# Edits to an antibody Fv modelled against an Ignavibacteria cyclase

The starting design was an antibody Fv set against helices, a loop and a strand of an Ignavibacteria cyclase, possibly represented by only one domain. All structures and binding outcomes here were computed, not measured. Numbering is sequential along each chain.

Target: MAHILIHHKLEDYKKWKPAFDAHQSERAANGSMGGKIFRNADDPNDLFVLLEINSIENAKKFVSSDSTREAMKNAGVIGMPEIYFVDEIAETAK

Starting design: VH: EVQLVESGGGLVQPGGSLRLSCAASGFGYGKDNAHWVRQAPGKGLEWVASIYRSNDLAYYADSVKGRFTISADTSKNTAYLQMNSLRAEDTAVYYCARQVRPIGSLQPTVYYWGQGTLVTVSS VL: DIQMTQSPSSLSASVGDRVTITCRASQSKRFYEAWYQQKPGKAPKLLIYSGSKLQSGVPSRFSGSRSGTDFTLTISSLQPEDFATYYCQQEWMLVLTFGQGTKVEIK

Heavy CDR-H2 lay against target K60, S64 and the strand through F85, while CDR-H3 reached M80 and E82. Light CDR-L3 covered the target helix bearing R69, M72 and K73 and the following loop, flanked by CDR-L1. Each design was made from, and compared with, the best so far, called the incumbent.

## Design 1: heavy N55V

Heavy N55 hydrogen-bonded to the target I83 backbone, bonded through its own backbone to K60, and packed on F85. The predicted interaction with the target suffered, and the variant was dropped. No reliable pose emerged. Valine cannot form side-chain hydrogen bonds, which may have mattered in this background.

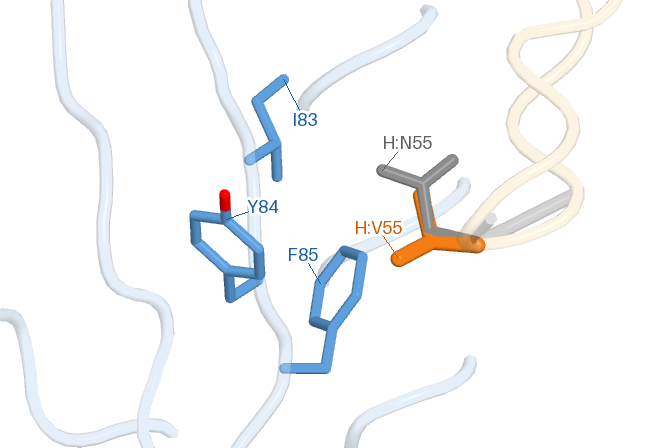
Heavy N55V beside target I83, Y84 and F85, with the old side chain gray, the new one orange and target residues blue. In every panel, a dashed line is a polar contact in that particular model; some don't hold up in repeat predictions, and the text doesn't count them.

## Design 2: heavy R53V, light R30Y

Heavy R53 had no stable contact, and light R30 only grazed target E11 and I78. With both edits, predicted affinity rose, making this the incumbent. Heavy V53 remained unengaged. Light Y30 hydrogen-bonded to target E11 and K15, packed on E11, G76 and I78, and paired backbones with G79, while light K29 gained a salt bridge to E11. Tyrosine's ring and hydroxyl plausibly suited this mixed surface, although neither edit was tested alone.

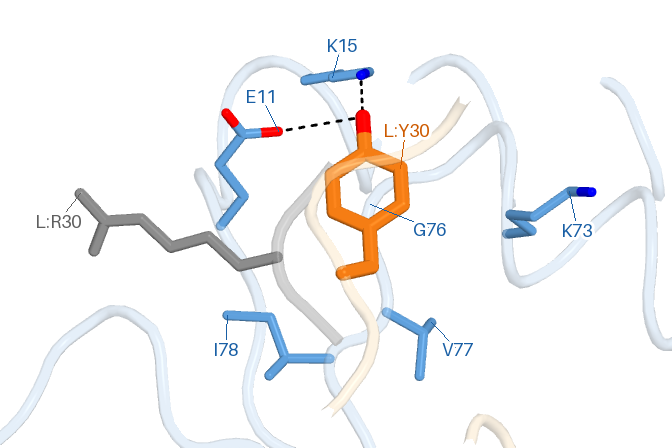
Light R30Y with target E11, K15, K73, G76, V77 and I78.

## Design 3: heavy Y59N, P102L, G104L

Heavy Y59 packed on target S64 and R69, heavy P102 brushed E82, and the heavy G104 backbone hydrogen-bonded to E82. The edits pushed predicted binding sharply downward and were discarded. The complex could not be placed confidently. Lost aromatic packing or a reshaped CDR-H3 could each have been responsible.

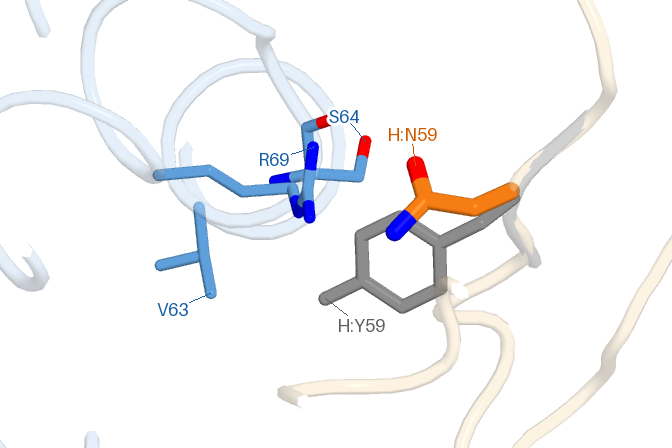
Heavy Y59N, laid onto the earlier pose, with target V63, S64 and R69.

## Design 4: light W92Y

Light W92 packed on target R69, M72, K73 and G79 and hydrogen-bonded to the V77 backbone. The variant was predicted to gain affinity and became the incumbent. Light Y92 kept that bond and most of the packing, and added a bond to the target K73 backbone. A smaller ring with a hydroxyl probably matched the exposed backbone at this helix end better.

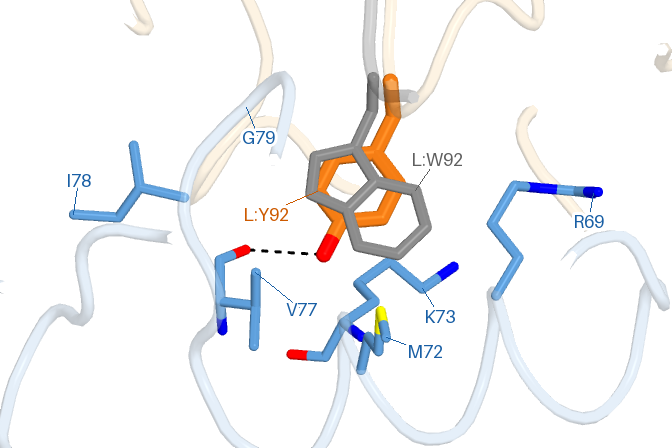
Light W92Y with target R69, M72, K73 and V77 to G79.

## Design 5: heavy L57Y, light Y30S

Heavy L57 packed on target K60, I83 and F85, and light Y30 spanned E11, K15, K73 and the G76 to G79 loop. Together, the edits severely impaired predicted binding and were rejected. No dependable pose remained. Tyrosine may have crowded the leucine's site, or serine may have been too small to cover the loop.

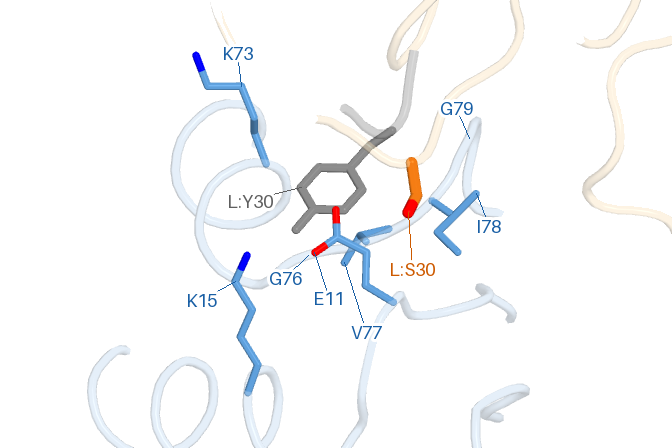
Light Y30S with target E11, K15, K73 and G76 to G79.

## Design 6: heavy N55V, light L94M

Heavy N55 still contacted target K60, I83 and F85, while light L94 only skimmed M80. The modelled interaction benefited, and both edits were kept. Light M94 packed on target M80, perhaps through its longer reach. Heavy V55 retained the K60 and F85 contacts, and heavy Y52 took over hydrogen bonding to the I83 backbone. That replacement may explain why valine was tolerated here, unlike in design 1.

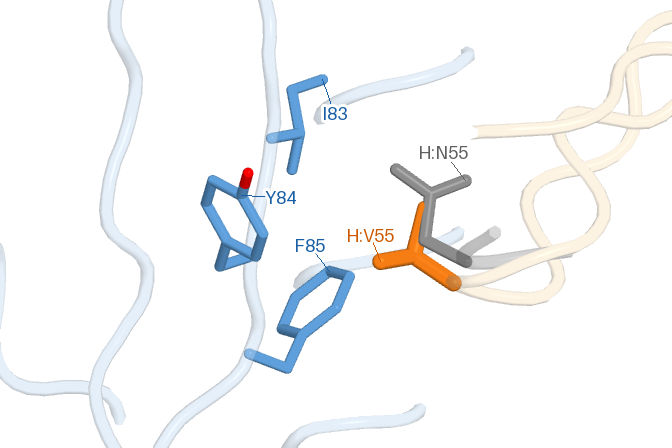
Heavy N55V with target I83, Y84 and F85.

## Design 7: heavy Y59N

Heavy Y59 now packed on target S64. With asparagine there, predicted affinity fell steeply, and the incumbent stood. Heavy N59 hydrogen-bonded to target R69 but lost the packing, suggesting that the ring's bulk was worth more than a polar contact. This edit might also have sufficed to undermine design 3.

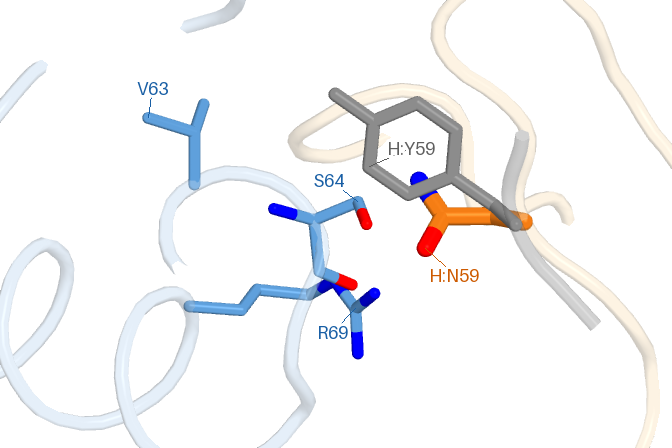
Heavy Y59N with target V63, S64 and R69.

## Design 8: light Y92M, M93E

Light Y92 bonded to the target K73 and V77 backbones, and light M93 packed on R69, M72, V77 and P81. The pair drove predicted binding far downward and was dropped. No convincing pose was found. Methionine lacked the hydroxyl, and glutamate put charge against a largely nonpolar patch, so either could have contributed.

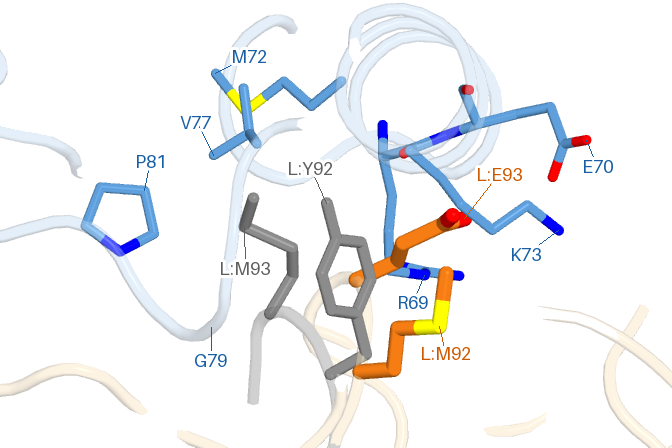
Light Y92M and M93E, laid onto the earlier pose, with target R69, M72, K73, V77 and P81.

## Design 9: heavy A58T, I103P, light K29I

Heavy A58 grazed target S64, heavy I103 grazed E82 and Y84, and light K29 formed a salt bridge with E11 near the like-charged K15. The variant was expected to keep about the incumbent's affinity and was not adopted. The heavy T58 backbone bonded to target S64, heavy P103 was unengaged, and light I29 packed on K73. These gains may have offset lost polar contacts with target E11 and E82.

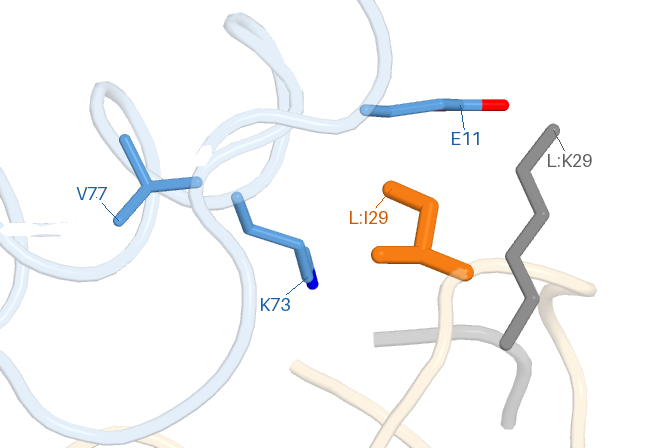
Light K29I with target E11, K73 and V77.

## Design 10: heavy S105N

Heavy S105 made no persistent target contact. The edit had little effect on predicted binding and was not retained. Heavy N105 merely brushed target E82, consistent with a peripheral position.

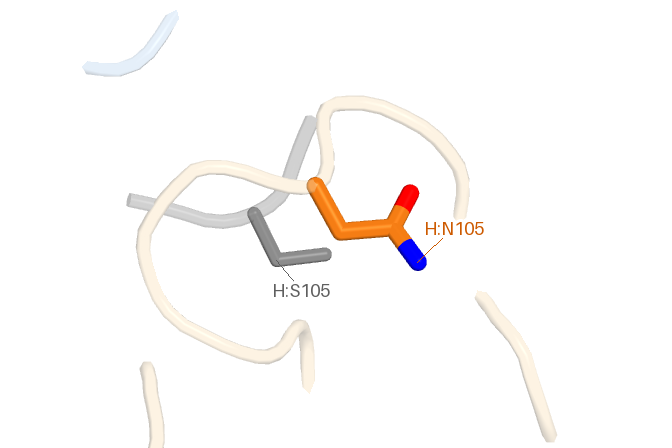
Heavy S105N, with no target residue close enough to draw.

## Design 11: heavy A58T, L106S, P108L

Heavy A58 grazed target S64, heavy L106 packed on H7, H8, K9, P81 and E82, and heavy P108 had no stable contact. The predicted interaction benefited, giving a new incumbent. Heavy T58 still grazed target S64, heavy S106 only skimmed M80, and heavy L108 was unengaged. Light K29 no longer lay near target K15, possibly easing repulsion, but the contacts did not readily explain the gain.

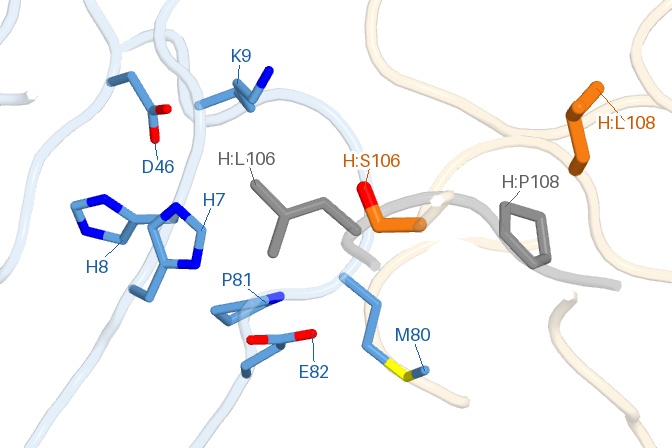
Heavy L106S and P108L with target H7 to K9 and M80 to E82.

## Design 12: heavy G28T, light M93E

Heavy G28 had no lasting contact, whereas light M93 packed on target R69, M72 and P81. With these edits, predicted affinity fell sharply, and both were discarded. The pose was uncertain. Burying glutamate seemed the likelier cause, though replacing glycine could have strained CDR-H1.

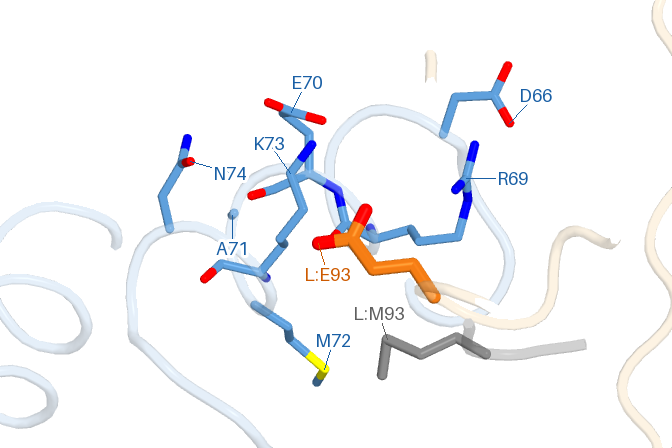
Light M93E, laid onto the earlier pose, with target D66 and R69 to N74.

## Design 13: heavy Y52D, light Y92M

Heavy Y52 packed on target I83 and bonded to its backbone, as light Y92 did with K73. The edits pushed predicted binding far downward and were rejected. No trustworthy pose resulted. Each removed a ring and a hydroxyl donor, so either loss could have been decisive.

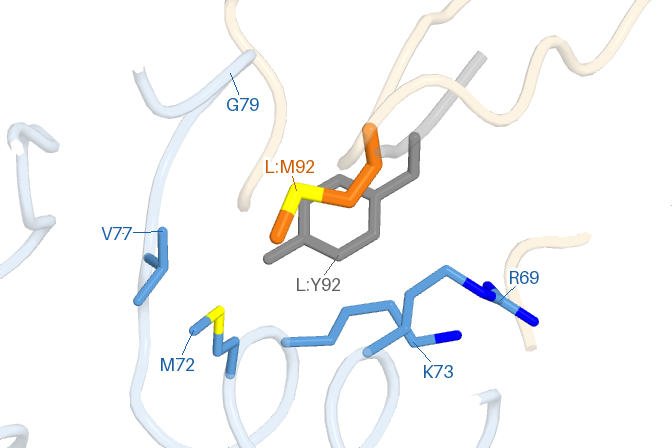
Light Y92M with target R69, M72, K73, V77 and G79.

## Design 14: heavy I103P, Q107N

Heavy I103 was unengaged, and heavy Q107 brushed target I78 and G79. The variant was predicted to keep roughly the same affinity, leaving the incumbent in place. Neither new residue made a stable contact, suggesting that these side chains contributed little.

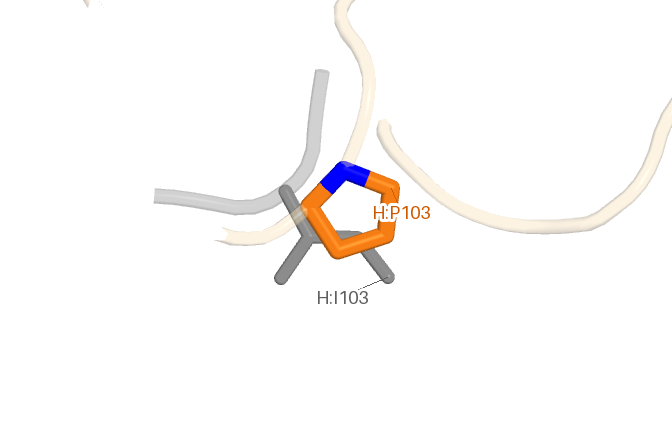
Heavy I103P, with no target residue close enough to draw.

## Design 15: light Y30I

Light Y30 hydrogen-bonded to target E11 and K15 and packed on E11, K73, G76 and I78. Isoleucine had little effect on predicted binding and was not carried forward. Light I30 lost those hydrogen bonds but kept the packing and the backbone pairing with target G79, and also reached V77. Nonpolar coverage therefore appeared more important than the hydroxyl.

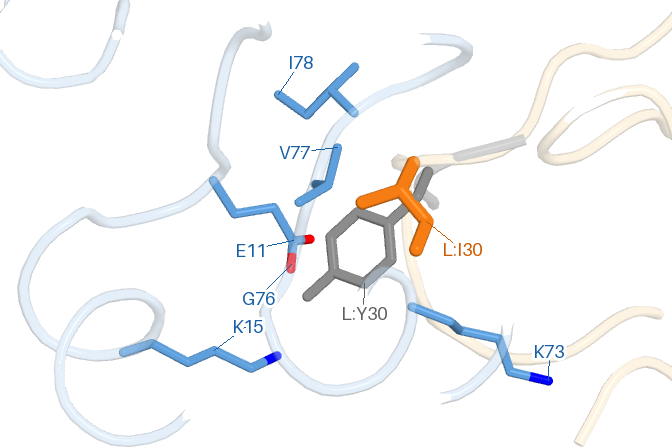
Light Y30I with target E11, K15, K73 and G76 to I78.

## Design 16: light Y92M, L96F

Light Y92 packed on target R69, K73 and G79 and bonded to the K73 and V77 backbones, while light L96 was unengaged. The modelled interaction suffered greatly, and the incumbent stayed. No pose was secure. Light Y92M was again the suspect, although phenylalanine could have distorted the loop.

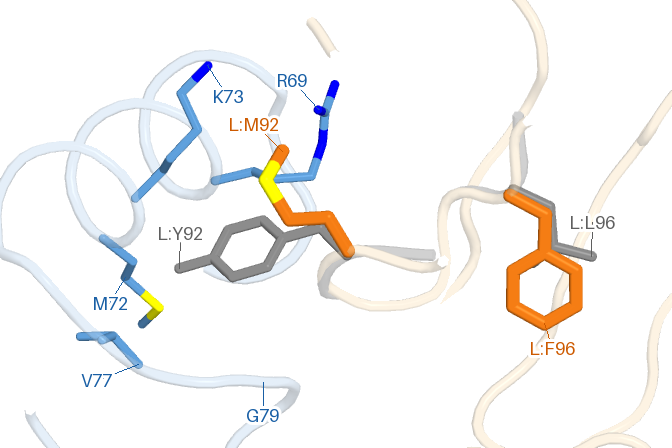
Light Y92M and L96F with target R69, M72, K73, V77 and G79.

## Design 17: heavy S105N, Y111D, light M93E

Heavy S105 and Y111 lacked stable contacts, and light M93 packed on target R69, M72 and P81. With all three edits, predicted affinity fell steeply, and none was kept. The complex had no reliable pose. Heavy S105N had been neutral alone, which pointed to light M93E or an indirect effect of heavy Y111D.

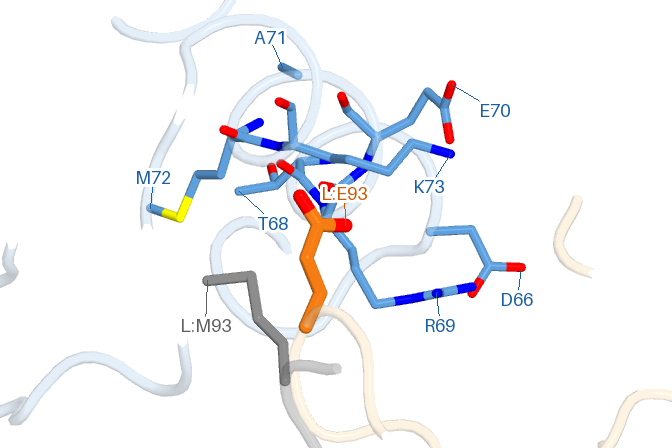
Light M93E, laid onto the earlier pose, with target D66 and T68 to K73.

## Final design and target preferences

Design 11 was the best overall, with a confidently modelled interface and predicted binding far better than the start. It carried heavy R53V, N55V, A58T, L106S and P108L and light R30Y, W92Y and L94M.

Final design: VH: EVQLVESGGGLVQPGGSLRLSCAASGFGYGKDNAHWVRQAPGKGLEWVASIYVSVDLTYYADSVKGRFTISADTSKNTAYLQMNSLRAEDTAVYYCARQVRPIGSSQLTVYYWGQGTLVTVSS VL: DIQMTQSPSSLSASVGDRVTITCRASQSKYFYEAWYQQKPGKAPKLLIYSGSKLQSGVPSRFSGSRSGTDFTLTISSLQPEDFATYYCQQEYMMVLTFGQGTKVEIK

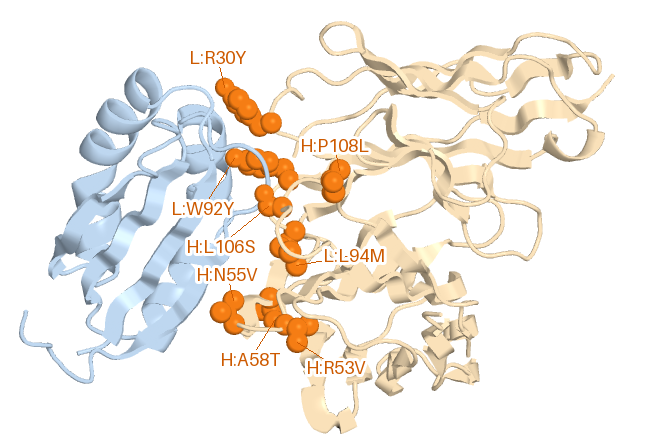
The final complex, with the target pale blue, the binder pale orange and side chains differing from the start as orange spheres.

The predictions favored an interface carried by CDR-H2 and the light-chain loops, with much of CDR-H3 tolerating change. On the light chain, they favored tyrosine at 92 for the target K73 and V77 backbones, methionine at 93 against M72 and P81, and tyrosine or isoleucine at 30 over the G76 to G79 loop. Light M94 against target M80 also belonged to an improved design. On the heavy chain, they favored tyrosine at 59 against target S64, with Y52, V55 and L57 covering I83 and F85.

The clearest edit to avoid was heavy Y59N, which was damaging alone. Light Y92M and M93E accompanied large predicted losses whenever tried, though neither was isolated, and heavy Y52D, heavy L57Y and light Y30S were suspect on weaker evidence. Overall, the predictions favored preserving nonpolar packing and tyrosine bonds to the target backbone over placing small polar or acidic side chains at these sites.